The target is the type I-E CRISPR-associated protein Cas6/Cse3/CasE from Pseudonocardiaceae: MYLSRLVLNPQAPSVKRGIANVHDMHRTLMSAYPDQPELSAYRQAHGVLWRIDPARTAITQLVQSTTRPDWSRLPEGHVARAPETQSMRQVLDALTPGRRFAFRLLANPTEFSRTAAESPKRLPHRTTEAQVTWLIRQAERYGFVIPSAADGRPDLATTEIPQITGRKKGSRITVYAVRYDGHLVVTDPAALSGALTSGIGRAKAYGCGLLSLASPRAR

The starting binder is a nanobody: EVQLLESGGGLVQPGGSLRLSCAASGRISGIVLMAWFRQAPGKERELVSEITRRGYTYYADSVKGRFTISRDNSKNTLYLQMNSLKPEDTAVYYCNALERRDGRLYLYWGQGTLVTVSS

Here is the predicted structure of the unmutated complex.
């Protein structure tokens, strides 16, 4: 398993296209992996998860994959400097019960809506409480817990981001995404390792589902 | 909906032991996390230990190796075994539960039980 960090060049046409159309960003990233044309499972075959973390001075993209990427296949000028790629073996080996990490997740939290007169629909969670509750449910499933803050509420913050948008062959892509920042404690290392590999939630092709871990913050 | 009743606090010498209990009653099926917090005079409340529905535990660094959290599901009772007690452990200890129900989160606090560690 590999984790890459790309610093995107915002002046590159390929970066501008990918920001304007998330499907183009997806296609550009997949070019770094061996060709498997027309496969609906192409992203899954290489285990690709990614997230864009914009900041005042840089646009950083994290890309996780089971296949080693070839970043030389990216369009000329796409990155501002040479990508960094590391094995995730040390992170995976550090997953032991009781171990605490800081985390970030960009996810598409949804639920099925049932009405008396209609078929179920999948709807995004739009309130902070529903978004937090969705993640608590994922944590129970995927072998981690979000520890309590001093007030007894989960030690996490939610940030709504602008909708992720794009088009694929005329079909509109719209993803309602929430960024989670907080701390987690490992409860089931095997389940958490699976969640890191497969991602959490929907819209994984479009920059959601990558759970990233870091050393815990003091306070 | 959920009521938490702590017991087992008291006065103990340094190096001594106490066992705190927290009996939970009411609608307890949605509780996903139970915890012990403490608040010393003039200090902010802090998390001491917590236990998940599946039995996984967390301990603050200051109590690791000395305190043990456990739960008896048949009695709906949370325990904190406190060994090798120090004057710094003097505080009011609170039981806490987090319930997930109908897409919402609910917090419940006990009244607290005083632990005093002094010679």

The site joins a helical face of the target, E129 to E140, with the loop V145 to P154 and nearby V185 and T187. Numbering is sequential along each chain rather than by an antibody scheme, so any residue above 119 is the target's. All structures and binding outcomes here come from computation, not experiment. Each variant makes swaps in the best binder so far, the incumbent.

We begin with V32->Y/N96->D/L105->R. V32 in CDR1 rests on target E140. In CDR3, N96 grazes G152, while L105 lies against V132 and hydrogen-bonds through its backbone to E129. Predicted binding is sharply reduced. No reliable pose emerges, and the three effects cannot be separated.

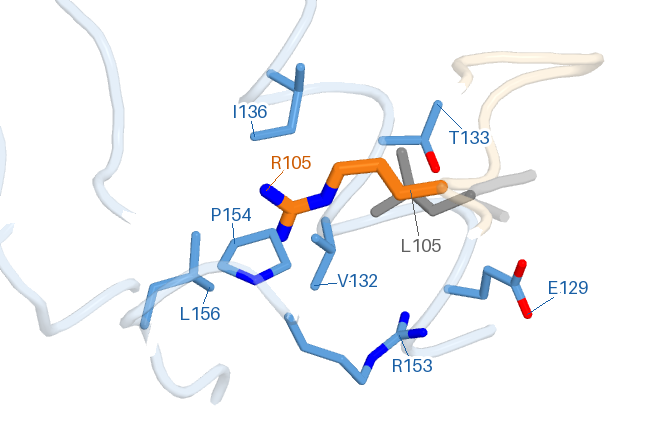
L105->R is overlaid on the earlier pose near target E129 and V132, with the old side chain gray, the new one orange and target residues blue. Dashes in these pictures mark polar contacts in a single prediction; the text goes by what most predictions agree on, which may be fewer bonds.

Y56->G removes a CDR2 ring that touches target T187 and hydrogen-bonds to its backbone. Computed binding goes far down, leaving the pose uncertain. The starting interface may depend on those contacts, or on a stiffer loop than glycine gives.

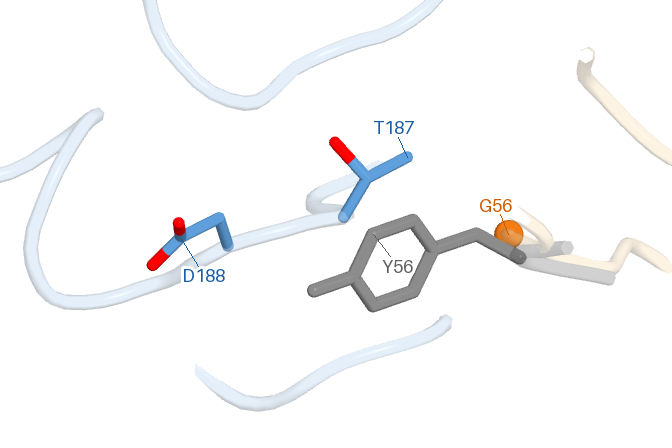
Y56->G is laid onto the earlier pose beside target T187 and D188.

E50->R reverses a charge in CDR2. The glutamate sits against target P147 and hydrogen-bonds to both the backbone and side chain of S148. The swap is predicted to destabilize the complex severely, and no dependable pose is found. Arginine is longer and donates hydrogen bonds where glutamate accepts them, so it probably cannot hold S148 the same way.

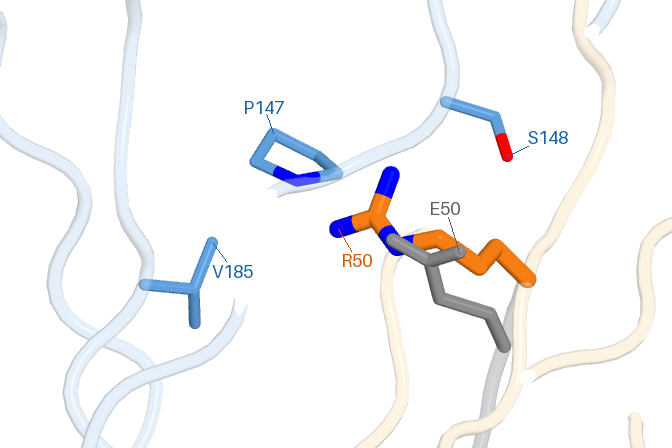
E50->R is shown with target P147, S148 and V185.

Y106->N changes a CDR3 residue with no lasting target contact. Predicted binding is essentially unchanged, and the starting design stays. Asparagine finds no steady partner either, which likely explains the indifference. Elsewhere, binder F37 gains contact with G152 and R104 leaves E129.

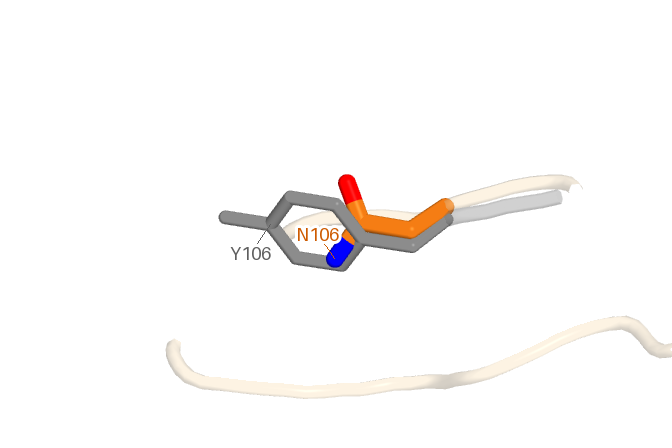
Y106->N is shown with no target residue close enough to draw.

L105->F puts a ring in place of the leucine that meets target E129 and V132. Computed binding goes down steeply, with no trustworthy pose. Both side chains are hydrophobic, so size or shape seems to matter here.

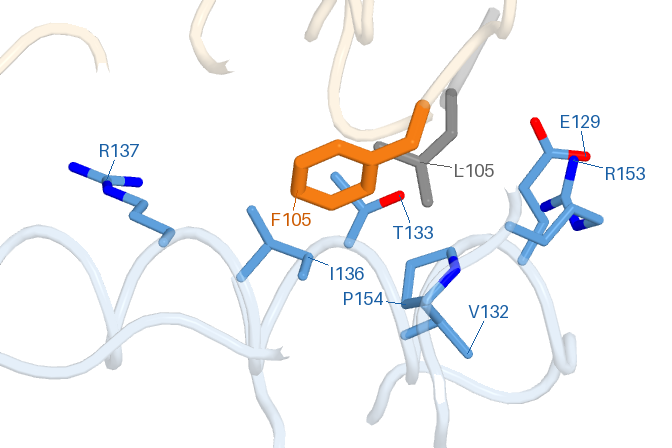
L105->F is overlaid on the earlier pose among target E129, V132, R153 and P154.

V32->L/R104->K lengthens the valine on target E140 and shortens the basic side chain on E129. Predicted binding is improved, and this becomes the incumbent. The pose shifts: L32 lies on T133 and I136, while K104 only brushes E129. Binder L33 moves from V145 to I136, F37 adds A149 and G152, and R100 leaves the like-charged R137. Better hydrophobic coverage of the helix and less repulsion are plausible causes, though neither swap is tested alone.

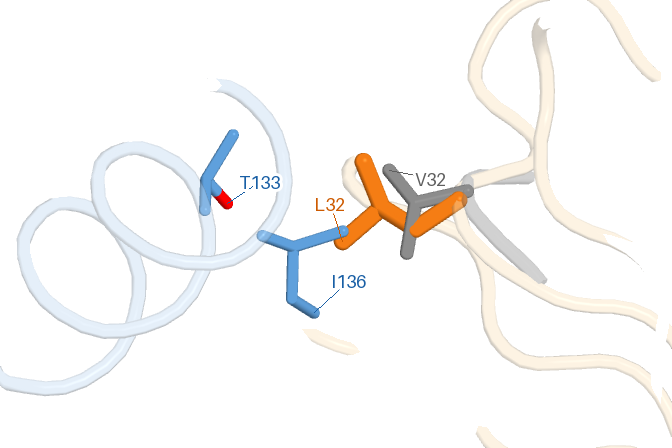
V32->L is shown by target T133 and I136, with the old binder laid onto the new pose.

L105->K places a charge where leucine still touches target E129 and V132. Predicted binding is greatly reduced, and the binder cannot be placed with confidence. Despite the nearby glutamate, this spot appears to prefer a branched, nonpolar side chain.

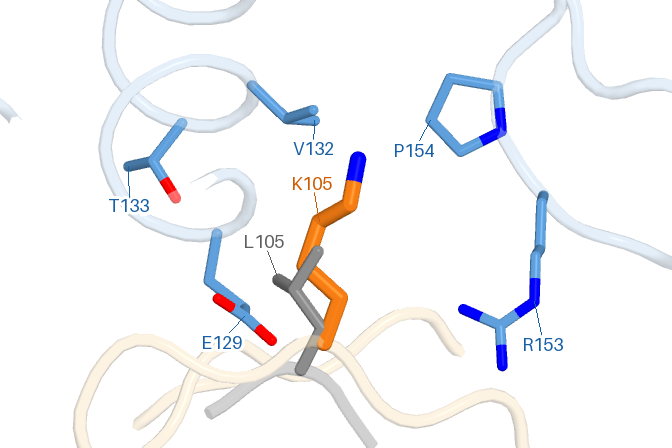
L105->K is overlaid on the earlier pose near target E129, V132 and R153.

Y56->R/Y58->N replaces two CDR2 tyrosines, which now rest on target E140 and V185 respectively. The pair is predicted to destabilize the complex strongly. Without a reliable pose, contacts cannot tell us which swap is responsible.

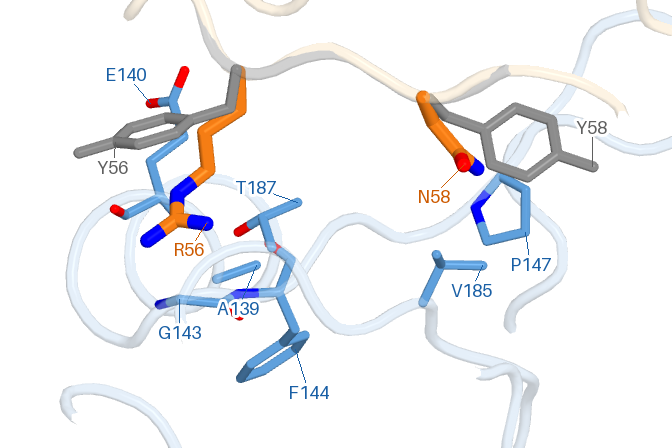
Y56->R/Y58->N is laid onto the earlier pose by target E140, V185 and T187.

R53->Y/Y58->R also alters CDR2. R53 sits near the like-charged target R137 and bonds through its backbone to E140, while Y58 covers V185. Computed binding goes down heavily, and the pose is unresolved. Any relief of repulsion is apparently outweighed, perhaps by putting a charge against valine.

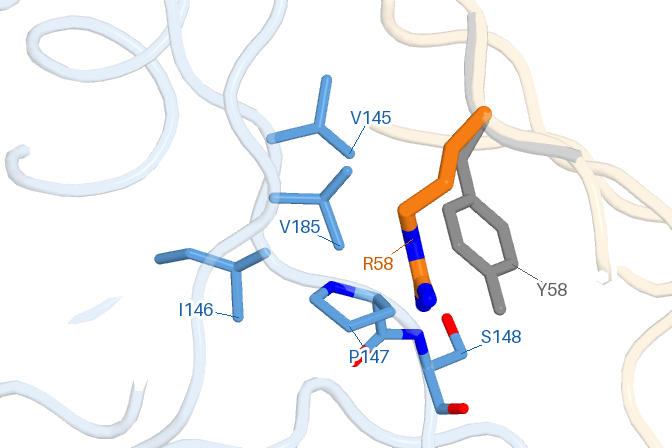
Y58->R is overlaid on the earlier pose near target P147 and V185.

In L33->I/L107->S, the old leucines touch target I136 from CDR1 and G152 from CDR3. Predicted binding is reduced. I33 only skims I136, I146 and S148, and S107 hydrogen-bonds to the backbone of D151. Some contacts form elsewhere, but binder L32 loses I136, and T52 and R54 lose hydrogen bonds to E140. A looser hold on the helix may outweigh the gains.

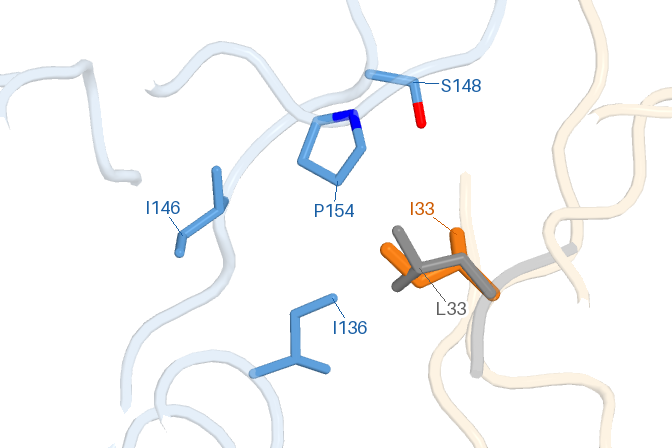
L33->I is shown among target I136, I146, S148 and P154.

R100->Y replaces a CDR3 arginine that touches target A130 and hydrogen-bonds to T133. Computed binding goes up substantially, giving a new incumbent. Y100 spreads across E129, A130 and T133. This single swap earns the credit, probably because a broad, rigid ring covers the helix better than a flexible, charged chain.

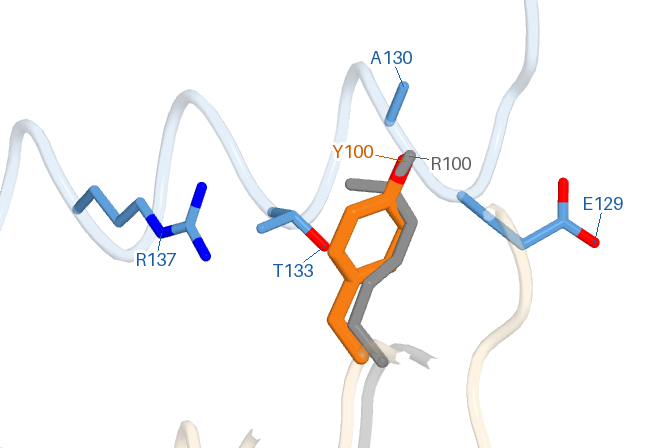
R100->Y is shown against target E129, A130, T133 and R137.

Now take R53->W/Y100->N/L105->F. R53 bonds through its backbone to target E140, Y100 covers E129, A130 and T133, and L105 meets E129 and V132. Predicted binding is markedly reduced. W53 hardly reaches E140, N100 holds just a hydrogen bond to T133, and F105 retains leucine's partners. Binder L32 and L33 both lose I136. Thinner coverage of the helix is a likely cost, and phenylalanine at 105 has already fared poorly alone.

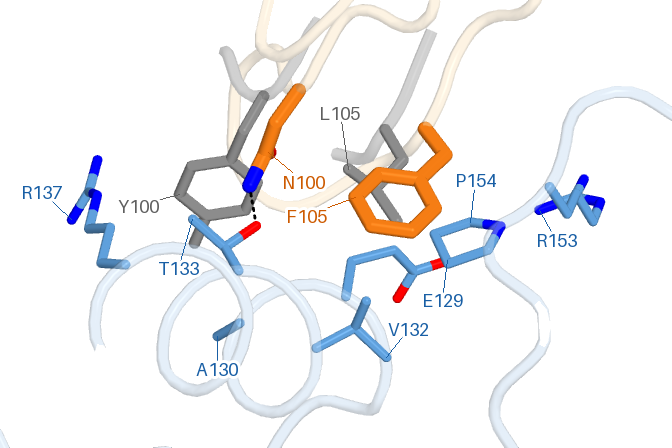
Y100->N and L105->F are shown with target E129, A130, V132 and T133.

L105->K/L107->Y changes two CDR3 leucines, one on target E129 and V132, the other on G152. This variant is predicted to destabilize the complex greatly and yields no convincing pose. The lysine could account for that by itself, so we learn little about tyrosine at 107.

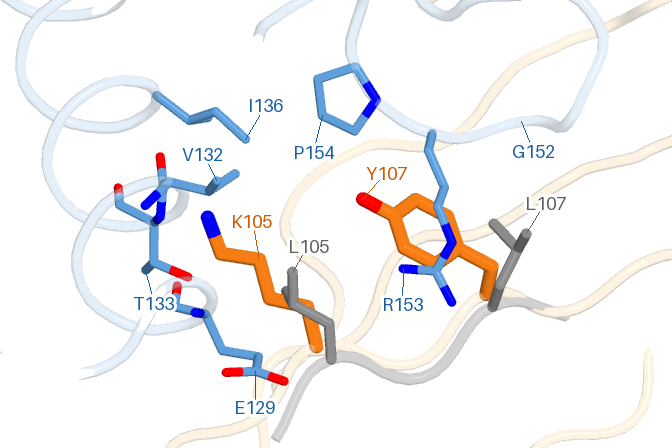
L105->K/L107->Y is overlaid on the earlier pose near target E129, V132 and G152.

L33->R/Y56->G/Y58->N replaces the leucine on target I136, the tyrosine on E140 and T187, and the tyrosine on V185. Computed binding goes up, and all three swaps enter the incumbent. R33 hydrogen-bonds to S148 and the backbone of G152, G56 lightly brushes V145 and T187, and N58 keeps contact with V185. Binder T52 and L107 gain contacts on the target loop, while F37, R45 and L47 give some up.

Arginine's reach and hydrogen-bond donors plausibly suit that loop, but no variant isolates it. Notice that both tyrosine swaps appeared in earlier losing variants, Y56->G by itself. A swap's effect can depend on the pose and its neighbors.

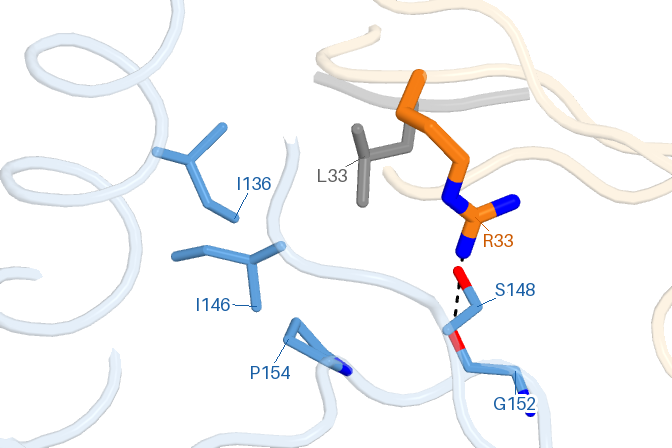
L33->R is shown with target I136, S148 and G152.

Y59->R changes a CDR2 residue in glancing contact with target R219. Predicted binding is about unchanged, so the incumbent stands. R59 has no steady partner, and binder K64 loses its hydrogen bond to the backbone of target G98. Both contacts appear peripheral.

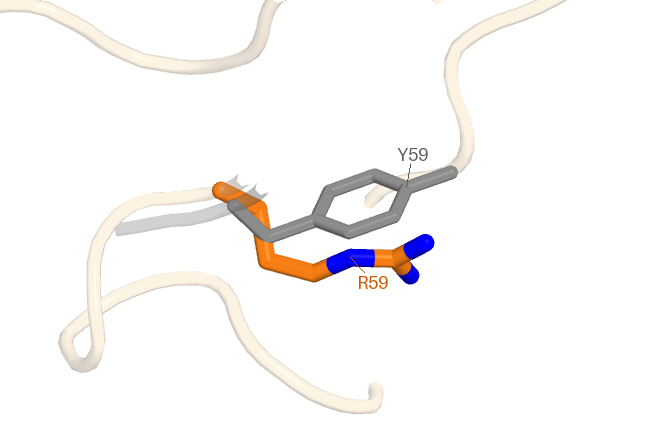
Y59->R is shown with no target residue in drawing range.

L32->K/Y59->R pairs that same swap near target R219 with a change to the leucine on T133 and I136. Computed binding goes down, and the variant is dropped. K32 merely grazes T133 and E140. Binder R53 moves from R137 and loses its salt bridge to E140, and K64 again loses target G98. Since Y59->R alone is roughly neutral, lysine is the likely cause, presumably by giving up nonpolar contact with the helix.

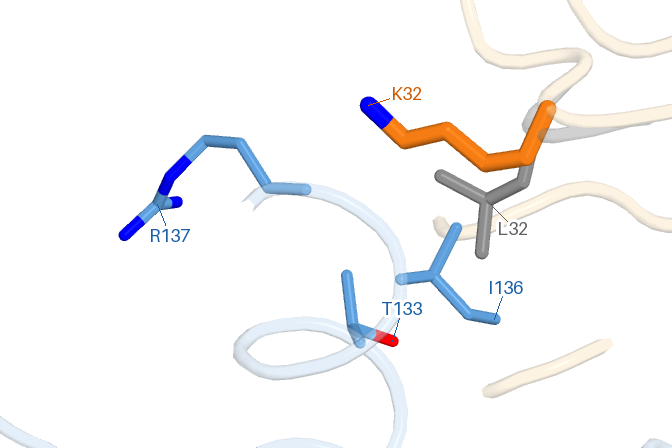
L32->K is shown beside target T133, I136 and R137.

The best design carries V32->L/L33->R/Y56->G/Y58->N/R100->Y/R104->K. Its modelled interface is confident, and predicted binding is greatly improved over the start.

Its sequence is: EVQLLESGGGLVQPGGSLRLSCAASGRISGILRMAWFRQAPGKERELVSEITRRGGTNYADSVKGRFTISRDNSKNTLYLQMNSLKPEDTAVYYCNALEYRDGKLYLYWGQGTLVTVSS

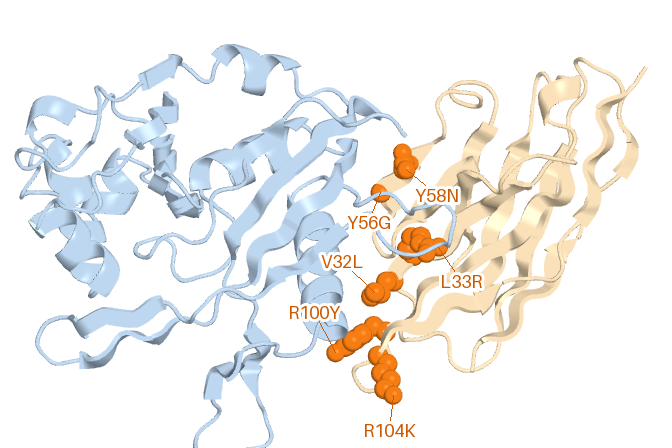
The whole final complex shows the target in pale blue and the binder in pale orange, with side chains that differ from the start as orange spheres.

Along the target helix from E129 to I136, the predictions favor uncharged, well-fitting binder side chains: leucine at 32, tyrosine at 100 and leucine at 105. At the target loop they favor hydrogen bonding, from glutamate at 50 to S148 and, less certainly, from arginine at 33 to S148 and G152. Binder F37, L107 and W109 also line that loop, and R53 pairs with target E140.

Binder positions 59 and 106 tolerate the swaps tried, while small residues at 56 and 58 succeed only in the later design containing R33. The predictions argue against lysine at 32, arginine at 50, and a positive charge or aromatic ring at 105. A nearby target glutamate is not reason enough to trade a fitted leucine for a basic residue.